# Recognition of a nucleoside triphosphate pyrophosphatase by a minibinder

An exposed β-strand poses a double problem: a partner must satisfy its backbone hydrogen bonds while fitting the nonpolar and charged side chains around it. Such a strand, flanked by helices, formed the site on this nucleoside triphosphate pyrophosphatase from the Patescibacteria group. All structures and binding effects described here were predicted, not measured.

Target sequence: MSRVVNLEVMEVILASDSPRRKQLLGWLVPEFKAVSHQVDEEAVEADNPEELAGQLAIDKAMSVLVPAEGIVIGSDLIVATKDMIVSKPKDLVQAREYLQKLSGKTHLVYCGVAVAAKDKVLMSVARSRVTMKNYDEKIIDQYIKQFEVLDKGGAYAIQFELPGYGSLVEKFDGGITTIIGLPLDYLVNLLKEFGVVVNPDWPKRCKIETGYEY

Starting binder, 66 residues: MSREAVRLLRRRFREAGFLAFKVDEAGNRIRFRLGEDLIAIFPIPEDEVTDETIDRLIEEARRLRR

The binder's third strand paired with the target through backbone hydrogen bonds from Ile39 to target Met123 and from Ile41 to target Val121. Its second helix met target Lys120, Leu122 and Glu193. Each candidate was made by mutating the template, the best binder so far, and was compared with it.

1. The predicted affinity conferred by Leu38→Gln trailed that of the template. In the third strand, leucine had packed against target Leu122, whereas glutamine only grazed target Met123, Ser124 and Leu190. Binder Asp37 also moved its backbone hydrogen bond from target Ser124 to Val125. The lost nonpolar contact was the likely cost.

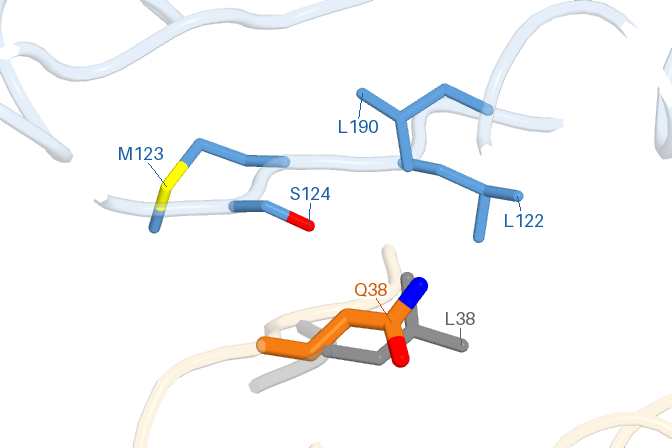
Leu38→Gln, with the old side chain gray, the new one orange, and target Leu122, Met123, Ser124 and Leu190 blue. Dashes in these pictures mark polar contacts in a single prediction; the text counts only contacts that most of the models share.

2. When Ile39→Leu, Ala40→Lys and Leu64→Phe were introduced, the computed verdict for binding was severe impairment. Ile39 had lain against target Met123, Ala40 had brushed target Val121 and Leu122, and helical Leu64 had covered target Leu122 and Glu193. No reliable complex emerged, so no single mutation could be blamed.

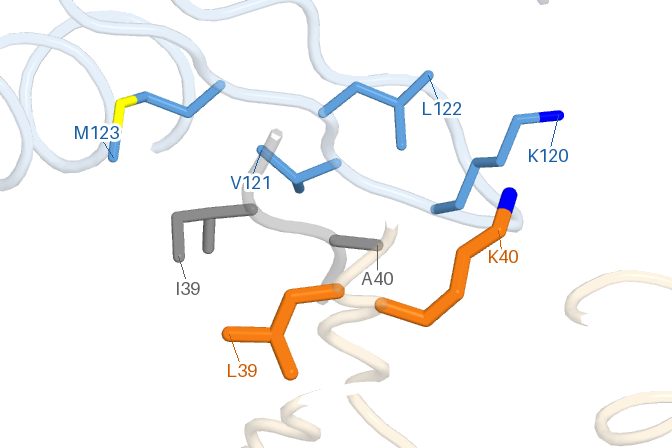
Ile39→Leu and Ala40→Lys, overlaid on the template's pose beside target Lys120 through Met123.

3. The Pro43→Leu candidate was predicted to bind better and became the template. Proline, in the third strand, had rested against target Asp119. Leucine kept that contact, added a backbone hydrogen bond to the same residue and reached target Met62. The gain plausibly came from a longer nonpolar side chain and a backbone NH, which proline lacks.

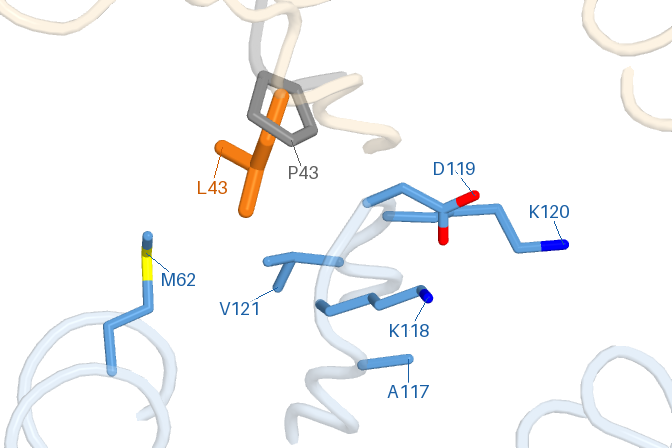
Pro43→Leu with target Met62 and Ala117 through Val121.

4. Modelled affinity after Arg29→Tyr, Phe42→Gln and Glu60→Lys stood far below that of the template. Arg29, in the second strand, had touched target Met62, while Phe42 had packed against target Lys120 and Glu60 had formed a salt bridge with it. The candidate could not be placed with confidence. Charge reversal beside that lysine was a plausible cause, but was not tested alone.

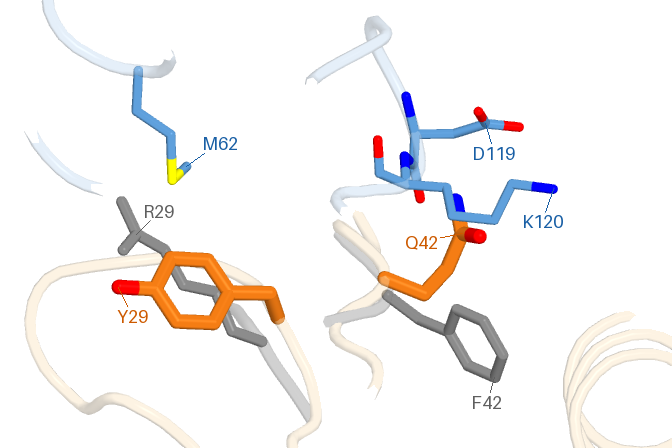
Phe42→Gln and Arg29→Tyr, overlaid on the template's pose near target Met62, Asp119 and Lys120.

5. The expected affinity conferred by Arg29→Met, Ile39→Met and Phe42→Asn roughly equalled that of the template, which was retained. The binder shifted: residue 29 moved from target Met62 to Val121, residue 39 lost its backbone bond to target Met123, and Leu38 and Ile41 left target Leu122 and Ile58, respectively. New interactions apparently compensated, including hydrogen bonds from Asn42 to the target Val121 backbone and from Asp37 to target Tyr186, and a salt bridge from Arg33 to target Glu50.

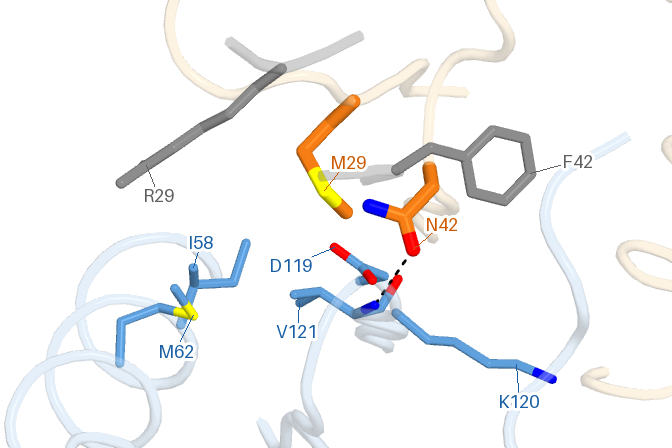
Phe42→Asn and Arg29→Met with target Ile58, Met62, Lys120 and Val121.

6. With Ile41→Pro, the prediction was a large loss of binding. Isoleucine had packed against target Ile58 and Val121 and bonded to the latter's backbone. Proline cannot donate a backbone hydrogen bond and distorts strands, which probably explained why no dependable binding mode was found.

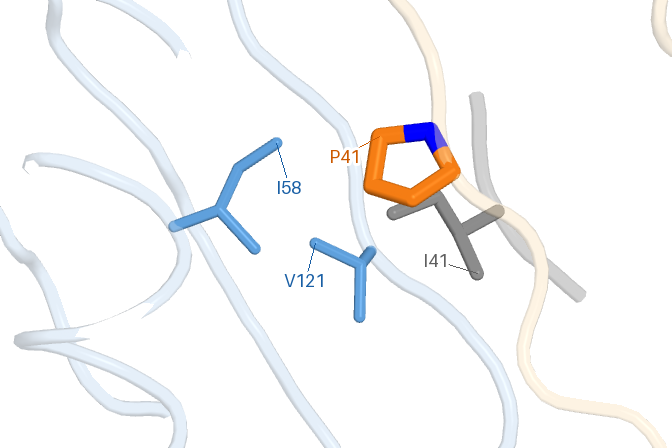
Ile41→Pro with target Ile58 and Val121.

7. The Leu64→Phe candidate was dropped, being predicted to bind far worse. Both side chains lay against target Leu122 and Glu193, so the contacts did not explain the loss; perhaps the ring fitted poorly between binder helix and target. This mutation may also have contributed to the result for candidate 2.

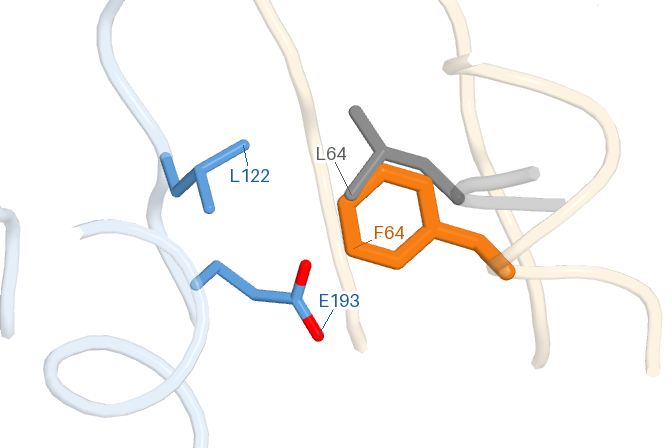
Leu64→Phe with target Leu122 and Glu193.

8. Computed affinity after Ile41→Phe, Leu43→Phe and Leu64→Gln fell far below the template's. The original aliphatic residues had engaged target Ile58 and Val121, Met62 and Asp119, and Leu122 and Glu193, respectively. The rings may have crowded the strand while glutamine weakened helix packing, but without a credible complex this remained conjecture.

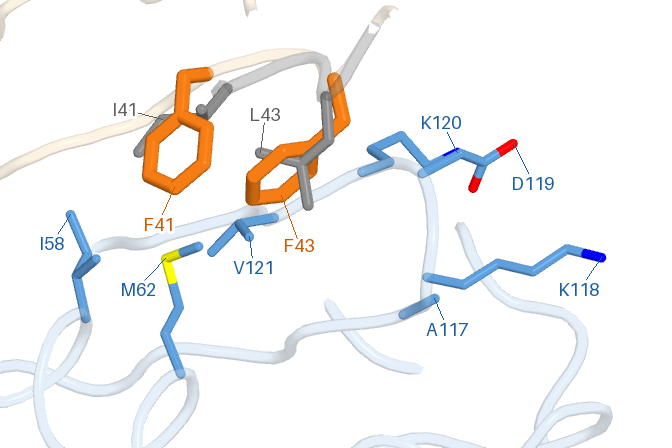
Ile41→Phe and Leu43→Phe, overlaid on the template's pose near target Ile58, Met62, Asp119 and Val121.

9. The predicted affinity conferred by Leu64→Asp trailed the template's by a wide margin. Aspartate gained a salt bridge to target Lys120, against which binder Glu60 now packed. However, it gave up target Leu122 and brought negative charge near target Glu193, which lost its salt bridge to binder Arg63. Repulsion and lost packing seemingly outweighed the new ion pair.

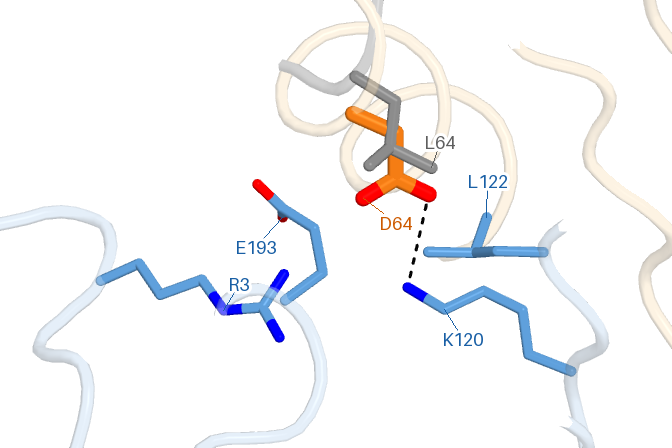
Leu64→Asp with target Arg3, Lys120, Leu122 and Glu193.

10. When Glu25→Ala and Ala40→Val were introduced, the modelled verdict was improved binding, and both entered the template. Loop residue 25 had no lasting target contact in either form. Ala40 had only skimmed the target strand, whereas valine, a β-branched residue suited to strands, packed against target Leu122. That offered the likelier explanation, although neither mutation was tested alone.

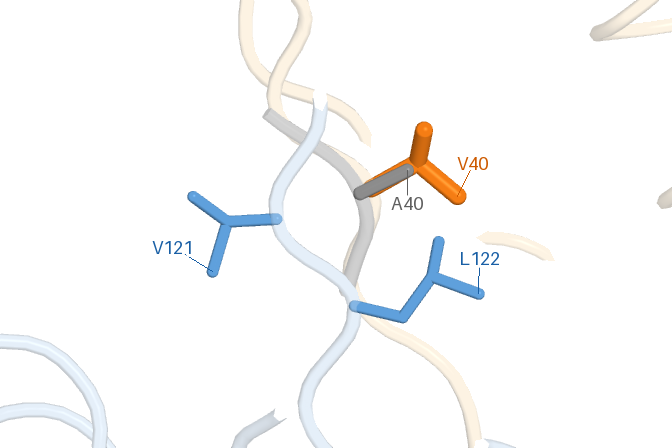
Ala40→Val with target Val121 and Leu122.

11. The candidate bearing Leu19→Gly, Phe21→Ala and Glu46→Pro was predicted to bind better and became the template. None of these loop positions engaged the target consistently, before or after, so the contacts did not explain the gain. An effect on the binder's own conformation was possible.

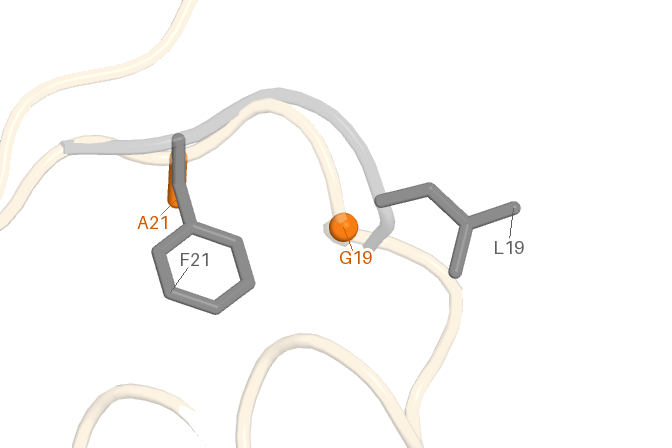
Leu19→Gly and Phe21→Ala, with no target residue close enough to draw.

12. Expected affinity after Ala20→Ser and Arg62→Lys stood about level with the template's, and neither was kept. One added a hydroxyl to a binder loop, and the other preserved a positive charge on the second helix. Neither position held a persistent contact with the target.

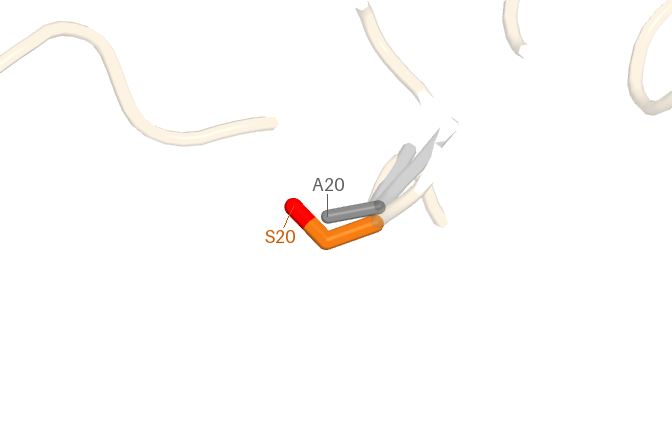
Ala20→Ser, with no target residue nearby.

13. The computed affinity conferred by Ser2→Thr, Leu34→Ile and Thr53→Leu approximately matched that of the template, which stayed in place. These residues lay near the binder's amino terminus, in its second strand and in its second helix, respectively, all without sustained target contact in either form.

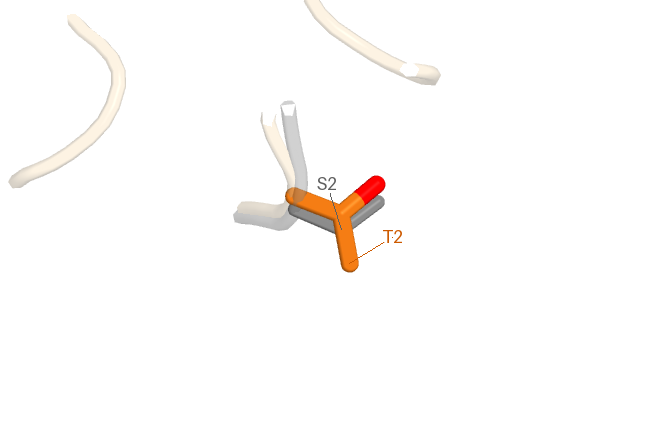
Ser2→Thr, with no target residue in view.

14. With Asp37→Phe, Leu38→Glu and Leu43→Thr, the predicted verdict was greatly impaired binding. Loop residue 37 traded target Ser124 and Tyr186 for Glu50 and Val125. Glu38 lost the packing against target Leu122, as glutamine had. Thr43 kept the backbone bond to target Asp119 but lost leucine's contacts with target Met62 and Val121. Reduced nonpolar packing probably contributed, though each mutation's share was unknown.

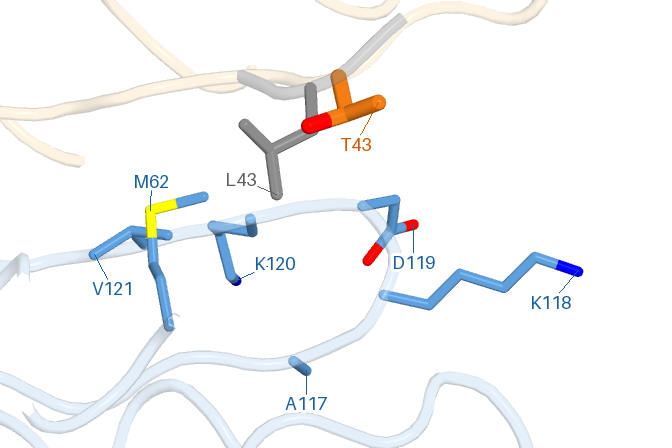
Leu43→Thr with target Met62 and Ala117 through Val121.

15. The Ile41→Tyr and Phe42→His candidate was discarded, its modelled binding far worse. Ile41 had fitted against target Ile58 and Val121, and Phe42 against target Lys120; their replacements yielded no trustworthy arrangement. As in candidate 8, an aromatic ring at position 41 may have been too bulky, but it was never tried alone.

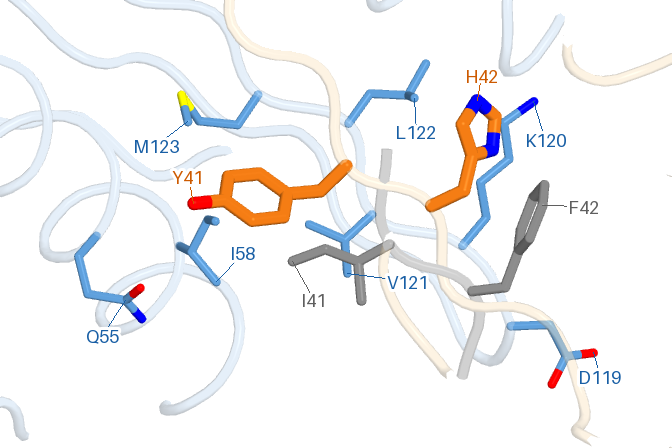
Ile41→Tyr and Phe42→His with target Gln55, Ile58 and Asp119 through Met123.

16. Predicted affinity after Arg10→Gln and Arg65→Ala stood roughly level with the template's, and neither was adopted. Each binder helix lost a positive charge, but neither position engaged the target steadily before or after, which presumably accounted for the indifference.

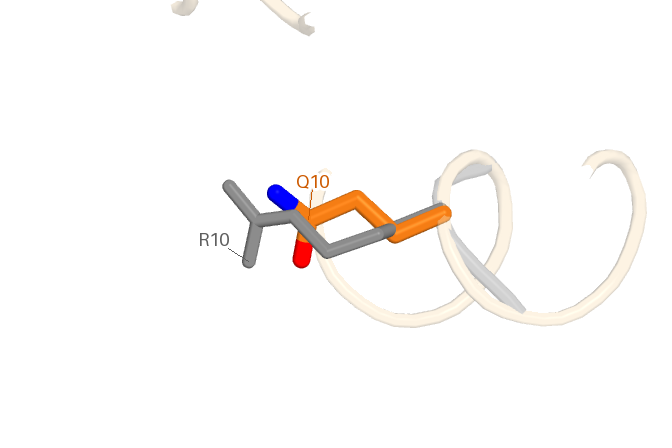
Arg10→Gln, with no target residue within drawing range.

Candidate 11 was the best design overall, carrying Leu19→Gly, Phe21→Ala, Glu25→Ala, Ala40→Val, Pro43→Leu and Glu46→Pro. It was predicted to bind far better than the starting binder, and its interface was modelled with confidence.

Final sequence: MSREAVRLLRRRFREAGFGAAKVDAAGNRIRFRLGEDLIVIFLIPPDEVTDETIDRLIEEARRLRR

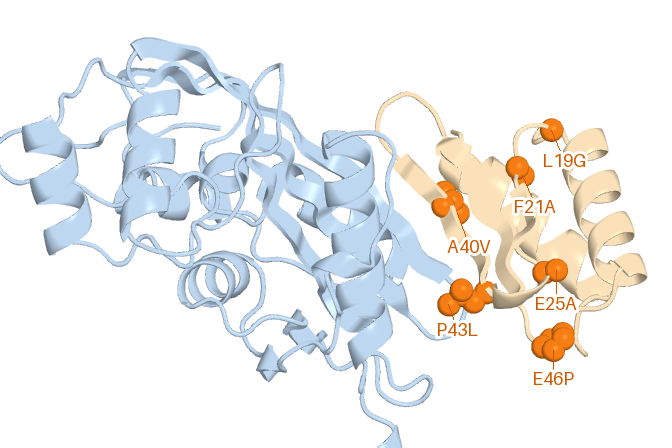
The final complex, with the target pale blue, the binder pale orange and side chains that differ from the start as orange spheres.

The predictions favored a binder strand whose residues 39, 41 and 43 paired with the backbone of target Met123, Val121 and Asp119. Aliphatic side chains suited this strand: Leu38 and Val40 against target Leu122, Ile39 against target Met123, Ile41 against target Ile58 and Val121, and Leu43 against target Met62. On the helix, Leu64 was preferred to both phenylalanine and aspartate. Around this core, binder Phe42 and Glu60 met target Lys120, Arg63 paired with target Glu193, and Arg31 and Asp37 hydrogen-bonded to target Gln55 and Ser124.

The predictions disfavored proline at binder positions 41 and 43 and a polar residue at 38. Less certainly, because the mutations came in combination, they also argued against aromatic rings at 41 and a positive charge at 60.